# A nanobody against an antibiotic biosynthesis monooxygenase

Let's begin with a methionine. It sits in a helix of our target, an antibiotic biosynthesis monooxygenase from Gammaproteobacteria, and offers a binder a long, flexible, nonpolar side chain. Nearby lie a valine, two consecutive prolines and a strand. Every structure and binding effect we discuss is a computed prediction, and none is a laboratory measurement.

Here is the target: MAVHVLLESKIKSGQADQAIAFIQQNLDNVRSFDGCSQVKVLFDEPKQTMLFDEIWNSPDHHQRYIESISKSGVMATLVGFLEAPPTVSYLYPSAL

And here is our starting nanobody: EVQLVESGGGLVQAGGSLRLSCVASGITLNPIRTAWYRQPPGNERDWVATIFVDVPFYADSVKGRFTVSRDNAKNTLYLQMNSLEPEDTATYYCWDDTRKIWGQGTLVTVSS

Predicted structure:
Amino acid sequence: MAVHVLLESKIKSGQADQAIAFIQQNLDNVRSFDGCSQVKVLFDEPKQTMLFDEIWNSPDHHQRYIESISKSGVMATLVGFLEAPPTVSYLYPSAL
Amino acid sequence: EVQLVESGGGLVQAGGSLRLSCVASGITLNPIRTAWYRQPPGNERDWVATIFVDVPFYADSVKGRFTVSRDNAKNTLYLQMNSLEPEDTATYYCWDDTRKIWGQGTLVTVSS
Repeated sequence: MAVHVLLESKIKSGQADQAIAFIQQNLDNVRSFDGCSQVKVLFDEPKQTMLFDEIWNSPDHHQRYIESISKSGVMATLVGFLEAPPTVSYLYPSAL
Repeated sequence: EVQLVESGGGLVQAGGSLRLSCVASGITLNPIRTAWYRQPPGNERDWVATIFVDVPFYADSVKGRFTVSRDNAKNTLYLQMNSLEPEDTATYYCWDDTRKIWGQGTLVTVSS
């Protein structure tokens, strides 16, 4: 069952450009990862709040990606740009 | 049945250490985001620490003294508390942010 994964983060003051550059280097990897069908990256106007809007085949597919980037050090680098731990929501389509 | 069960609380003298555990049962411990909160007597729950995947975050009041960690093989979240102070007296809860589940809590009392 497909899941929408919303990952919301607050970027450290003055680090938006570095965070964006790092994310750009890694987007092809996440978009091509087994079970990923969408990754959109959204910002508020001052680029302080960042939202990853993702679609995965299941929570387990998303967790495997997270484990992969944890082992490679990509997660640690990404989190280094953030003020606080990201929030993560798993959301499912409704009949609406 | 899905639940989080905290243990390891107790009475400890100031300067002492305790290690808290939170075991998930009926589900796998959230591998992405789990947290410790505490509720001092007569107060609201305060955030203590979050582990995001394998990166820890801490409240300023506990930085350098507390360490959060997770053992996926044991389905357990840990909080190592060192250099405890009377202000650390509280009921400590683990929290699964994705599933919106609290544990029942474990009481830590730090005496002077």

Numbering runs sequentially along each chain, without any antibody scheme. Our methionine is target M75. At the start, the binder's CDR2 loop covers it along with target V79, P85 and P86, CDR1 meets target Q63 and the strand at T87 and V88, and CDR3 reaches target Y90. Each step makes replacements in the binder, always in the best design so far, which we call the parent.

## The strand and the neighboring loop

Our first step is D54Q/F57Y/D97M, and its predicted effect on binding is unfavorable. In the parent, D54 of CDR2 hydrogen-bonds to target S70, F57 lies against target V79, A84 and P85, and D97 of CDR3 grazes target V88. The variant cannot be placed reliably, so we have no new contacts to compare and cannot single out a replacement. We keep the parent.

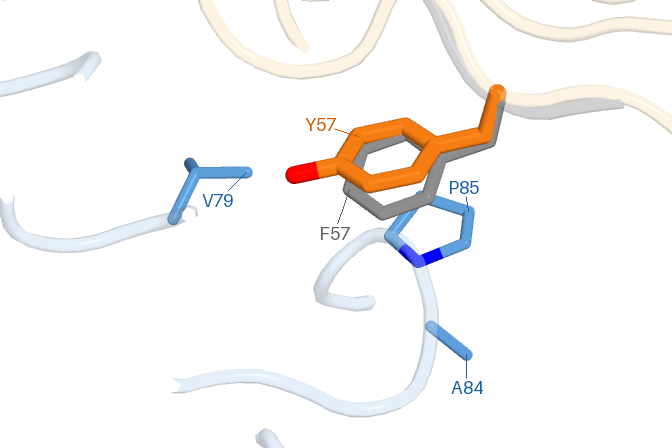
F57Y near target V79, A84 and P85, with the variant laid onto the parent's pose, the old side chain gray, the new one orange and target residues blue. Dashes in these pictures mark polar contacts in a single prediction; the text goes by what most predictions agree on, which may be fewer bonds.

In our calculations, R33S in CDR1 is predicted to strengthen binding. The arginine hydrogen-bonds to the backbone of target P86 and leans on T87, whereas serine only brushes P86. But look at CDR3: D97 and K100 now hydrogen-bond to the backbone of target V88, and T98 rests against that residue. Removing a long side chain may let CDR3 settle onto the strand. S33 carries forward.

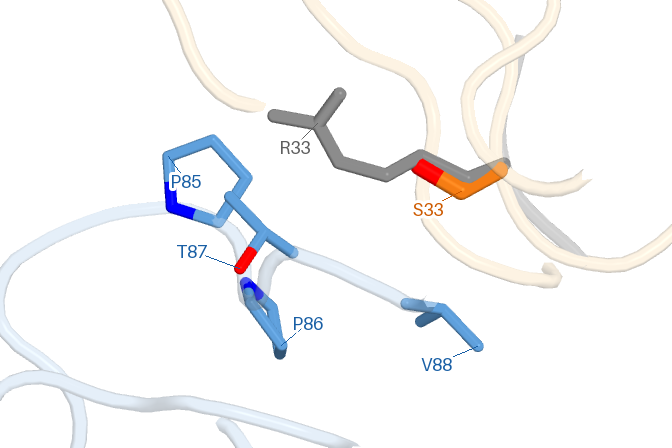
R33S beside target P85, P86, T87 and V88.

With F52Y/D97E/K100R in place, the binder is predicted to outperform the parent. In CDR2, Y52 keeps the phenylalanine's contacts with target M75, V79, P86 and V88, though it loses L7. The longer E97 retains the backbone hydrogen bond to target V88 and also nestles against it. R100 keeps the hydrogen bond to target S89, but in this model loses the lysine's other contacts. We cannot divide the credit, and all three carry forward.

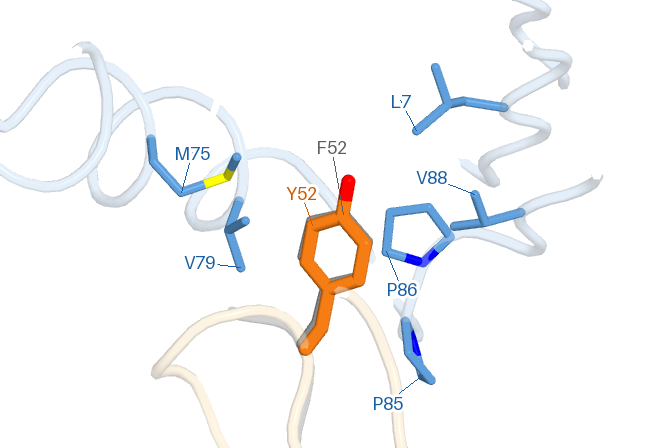
F52Y among target L7, M75, V79, P85, P86 and V88.

The computed binding call for Y52M is a loss. Of the tyrosine's partners, target M75, V79, P86 and V88, methionine keeps only P86, and binder V55 also leaves target V79. Being hydrophobic appears insufficient here: a broad ring can span residues that a thin chain misses. Y52 stays.

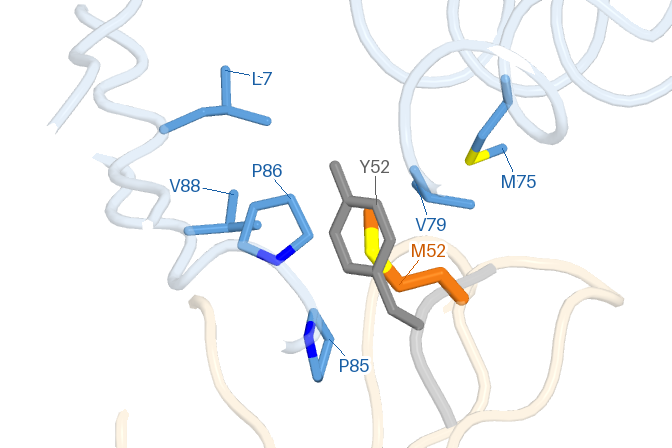
Y52M with target L7, M75, V79, P85, P86 and V88.

Now take T98W in CDR3, whose predicted standing is far below the parent's. Threonine touches target V88 and Y90, but tryptophan keeps only Y90, and binder I32 loses V88 too. The bulky indole probably disturbs how both loops meet the strand. We keep T98.

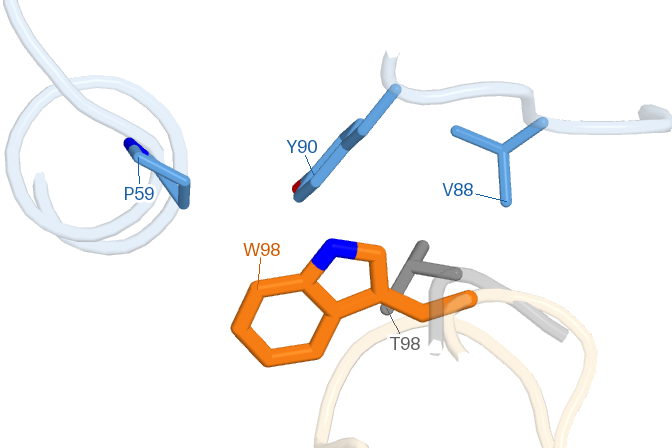
T98W near target P59, V88 and Y90.

## The helices and the hydrophobic patch

For P31I in CDR1, the predicted effect on binding is neutral. Proline rests on target Q63, and isoleucine keeps that contact while reaching E67. Touching one more polar helix residue seems to count for little by itself, and the parent stays.

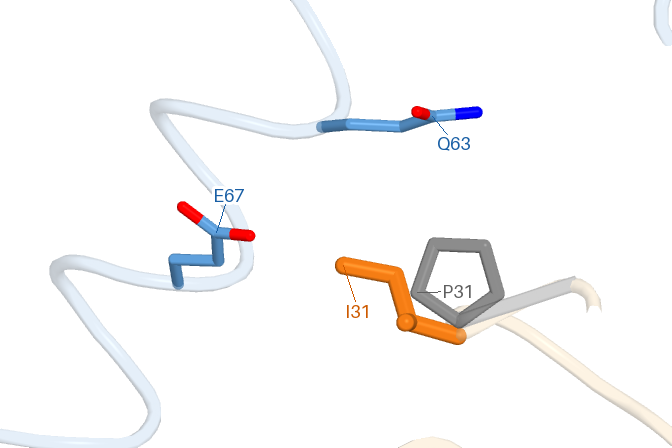
P31I beside target Q63 and E67.

Our modelling predicts that P31K/T50H/Y52R weakens binding severely. K31 still meets target Q63, but H50 in CDR2 has no stable partner where threonine touched target P85. R52 trades the ring's hydrophobic contacts for P85 and a hydrogen bond to the P86 backbone. Binder V53 and V55 change partners, and I32 loses target V88. A charge is plausibly a poor match for the nonpolar patch, though the other replacements may contribute. We keep the parent.

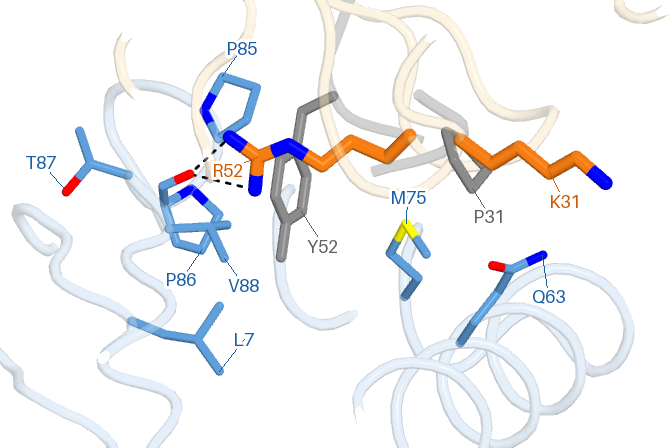
Y52R and P31K with target L7, Q63, M75, P85, P86, T87 and V88.

With F57L, the binder is expected to fall far short of the parent. Phenylalanine covers target V79, A84 and P85, while leucine merely skims M75 and V79. Binder V55 loses target V79, and new contacts from binder W47, Y52 and E97 do not compensate. This isolated replacement suggests that the flat ring fits a surface the smaller, branched chain cannot cover. F57 stays.

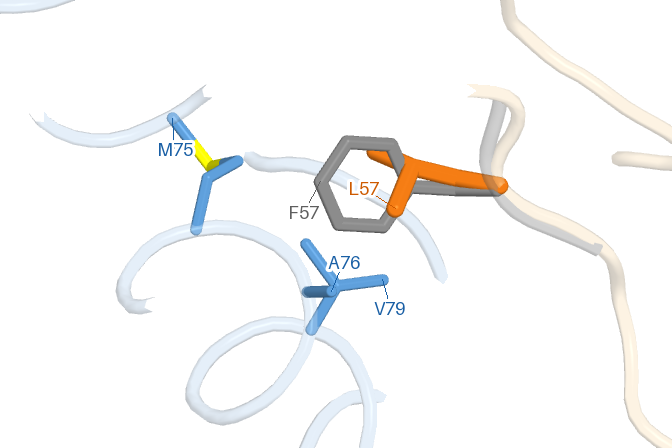
F57L near target M75, A76 and V79, with the parent laid onto the new pose.

The predicted call for I32V/V53L/D54Y is a large loss. In CDR1, shortening isoleucine to valine keeps target V88 but gives up Q63 and I66. In CDR2, L53 has the same partners as valine, target I66 and M75, and Y54 lies against target S70 where aspartate made a hydrogen bond. Binder E97 picks up target T87. Lost reach or added bulk could be responsible, and the parent stands.

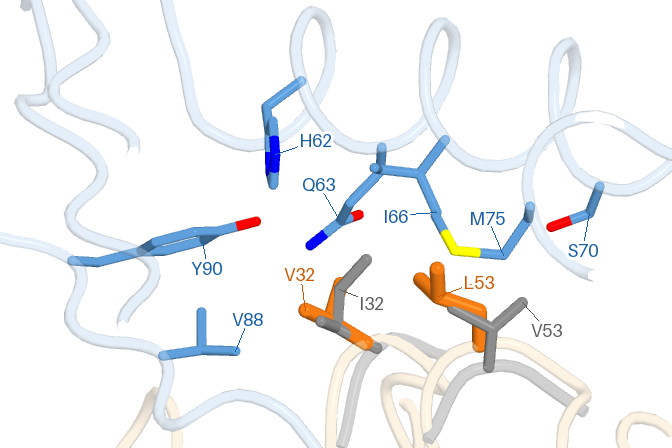
I32V and V53L with target H62, Q63, I66, S70, M75, V88 and Y90.

Next comes P31I/I32L/V53A, which is computed to stand above the parent. I31 extends from target Q63 to I66 and E67. L32 gives up Q63 but still bridges target I66 and V88, while A53 gives up I66 and keeps target M75. Binder T98 loses target V88. Since P31I alone was neutral, the gain seems to need at least one of its companions, perhaps through a better shared fit around target I66. All three carry forward.

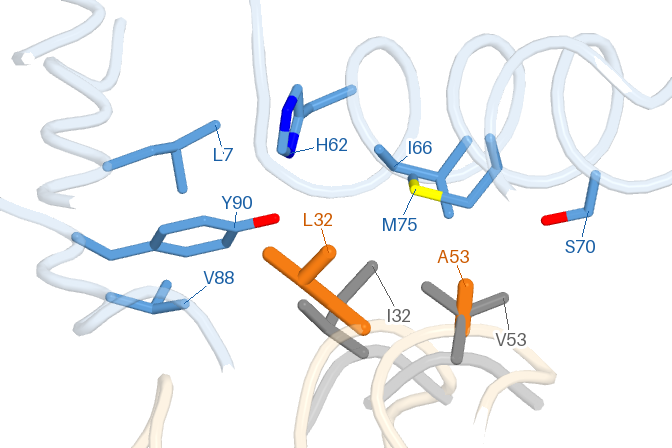
I32L and V53A with target L7, H62, I66, S70, M75, V88 and Y90.

For L32W/V55F/F57L, the predicted effect is strongly unfavorable. W32 adds target H62 and Q63 to the leucine's contacts, but the pose shifts and binder I31 loses all its helix partners. F55 moves from target V79 to S70 and K71. L57 touches target A76 and V79, leaving A84 and P85 to binder W47 and Y52. F57L was costly alone, so we cannot judge the new rings separately. The parent remains.

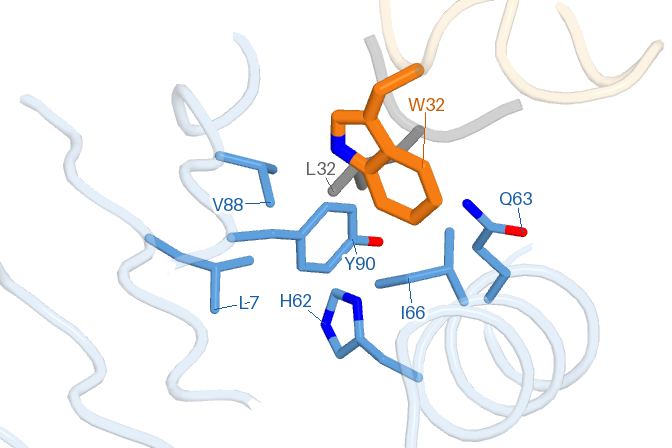
L32W among target L7, H62, Q63, I66, V88 and Y90.

## The CDR2 rings and the strand backbone

In the computation, Y52Q is predicted to weaken binding sharply. Glutamine makes a hydrogen bond to the backbone of target P86, but surrenders the ring's packing against M75, V79, P86 and V88. Binder V55 picks up target M75. Apparently a polar bond cannot repay so much lost nonpolar surface, and we retain Y52.

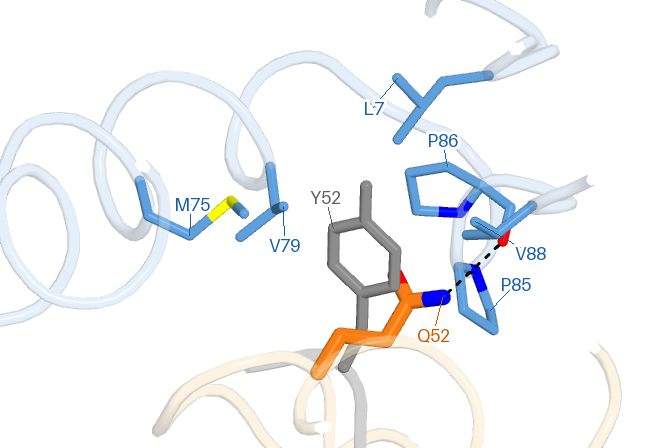
Y52Q with target L7, M75, V79, P85, P86 and V88.

With Y52Q/D54Q/T98Y in place, the binder is predicted to do far worse than the parent. There, Y52 covers the hydrophobic patch, D54 just grazes target S70, and T98 meets target Y90. The variant yields no trustworthy arrangement to inspect. Y52Q could be enough to explain the loss, so we learn little about its companions and keep the parent.

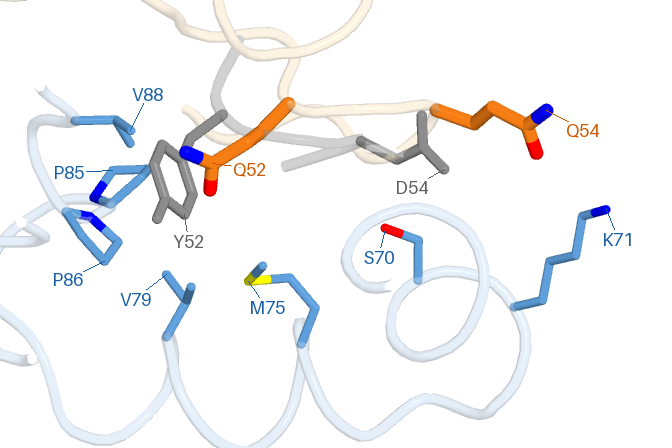
Y52Q and D54Q near target S70, K71, M75, V79, P85, P86 and V88.

The modelled binding call for Y52F/V55K/F57I is a heavy loss. F52 keeps the tyrosine's partners and adds target L7 and P85. However, K55 finds no lasting contact where valine met target V79, I57 keeps V79 and P85 but drops A84, and binder I31 loses target I66. Since phenylalanine at 52 served in earlier parents, suspicion falls more on the other replacements. None is kept.

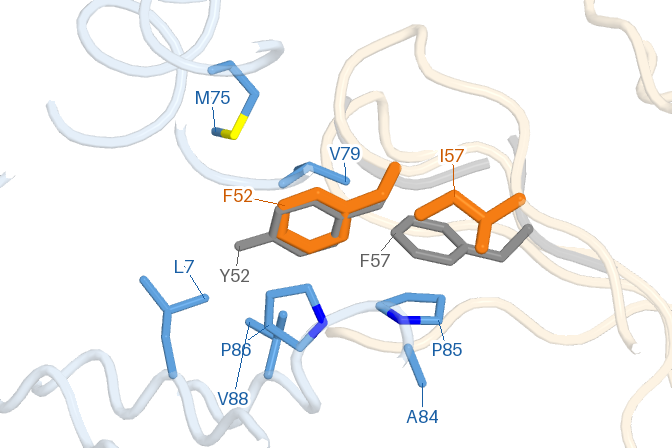
Y52F and F57I with target L7, M75, V79, A84, P85, P86 and V88.

Consider D54H/E97S/R100E, whose predicted standing is well below the parent's. H54 gains a hydrogen bond to target E67, where aspartate only skimmed S70. In this parent, E97 and R100 both hydrogen-bond to the backbone of target V88, and R100 also bonds to S89. Neither S97 nor E100 holds a contact, and binder T98 loses target Y90. The release of CDR3 from the strand is the likeliest explanation. We keep the parent.

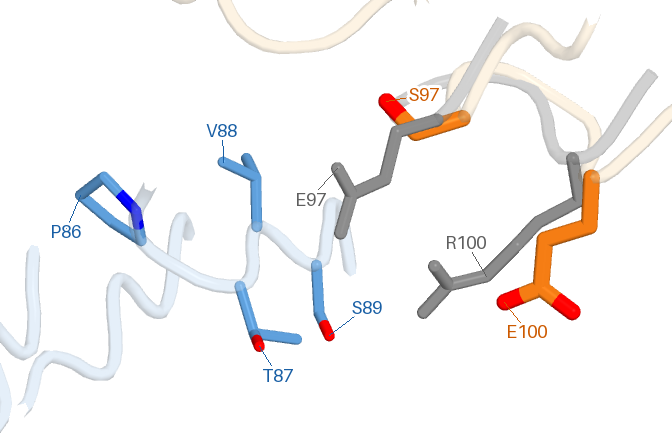
E97S and R100E beside target P86, T87, V88 and S89.

For L32Y/Y52F/F57I, the predicted effect is markedly unfavorable. Y32 keeps target I66, adds H62 and Q63, and both touches and hydrogen-bonds to Y90, but it leaves V88. F52 loses target V79, and I57 loses target A84. Binder A53 and V55 gain helix contacts, while E97 and T98 lose their packing on the strand. The larger residue at 32 may crowd CDR3, though the missing ring at 57 could matter as much. The parent stays.

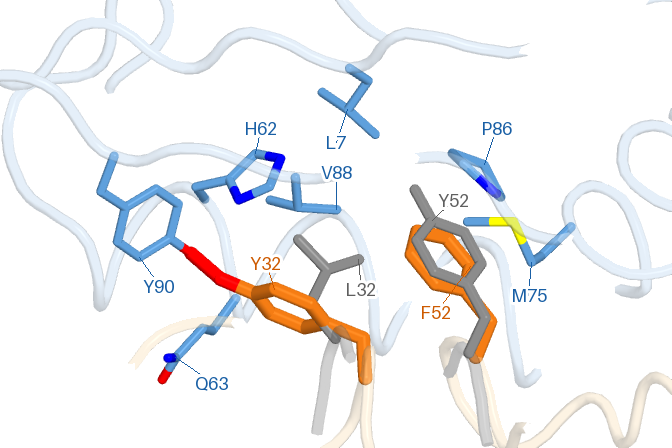
L32Y and Y52F with target L7, H62, Q63, M75, P86, V88 and Y90.

## What the target wants

Our best design comes from the P31I/I32L/V53A step and also carries R33S and F52Y/D97E/K100R. It is predicted to bind far better than the start, and its interface is modelled with confidence.

Here is its sequence: EVQLVESGGGLVQAGGSLRLSCVASGITLNILSTAWYRQPPGNERDWVATIYADVPFYADSVKGRFTVSRDNAKNTLYLQMNSLEPEDTATYYCWDETRRIWGQGTLVTVSS

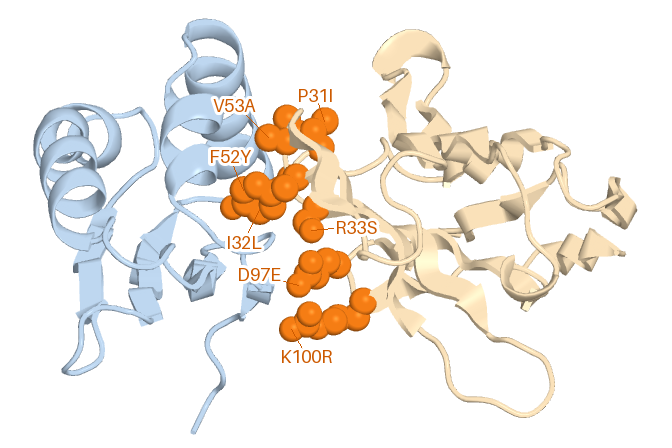
The whole final complex, with the target pale blue, the binder pale orange and side chains that differ from the start as orange spheres.

The predictions favor two aromatic rings in CDR2: tyrosine or phenylalanine at 52, over target M75, V79, P86 and V88, and phenylalanine at 57, over target V79, A84 and P85. Around them, binder A53 meets target M75, V55 meets target V79, and T50 and framework W47 meet target P85.

In CDR1, they favor aliphatic side chains at 31 and 32, with leucine bridging target I66 and V88, and a small serine at 33. In CDR3, they favor long polar side chains, E97 and R100, that hydrogen-bond to the strand at target V88 and S89, with a compact T98 beside target Y90.

They argue against methionine or glutamine at 52, leucine at 57 and tryptophan at 98. Large rings at 32, lysine at 55 and replacements at 54 appear only in losing combinations, so those warnings are less certain. Overall, the predictions favor keeping the hydrophobic patch covered and the strand engaged, since a new hydrogen bond repeatedly fails to make up for giving up either.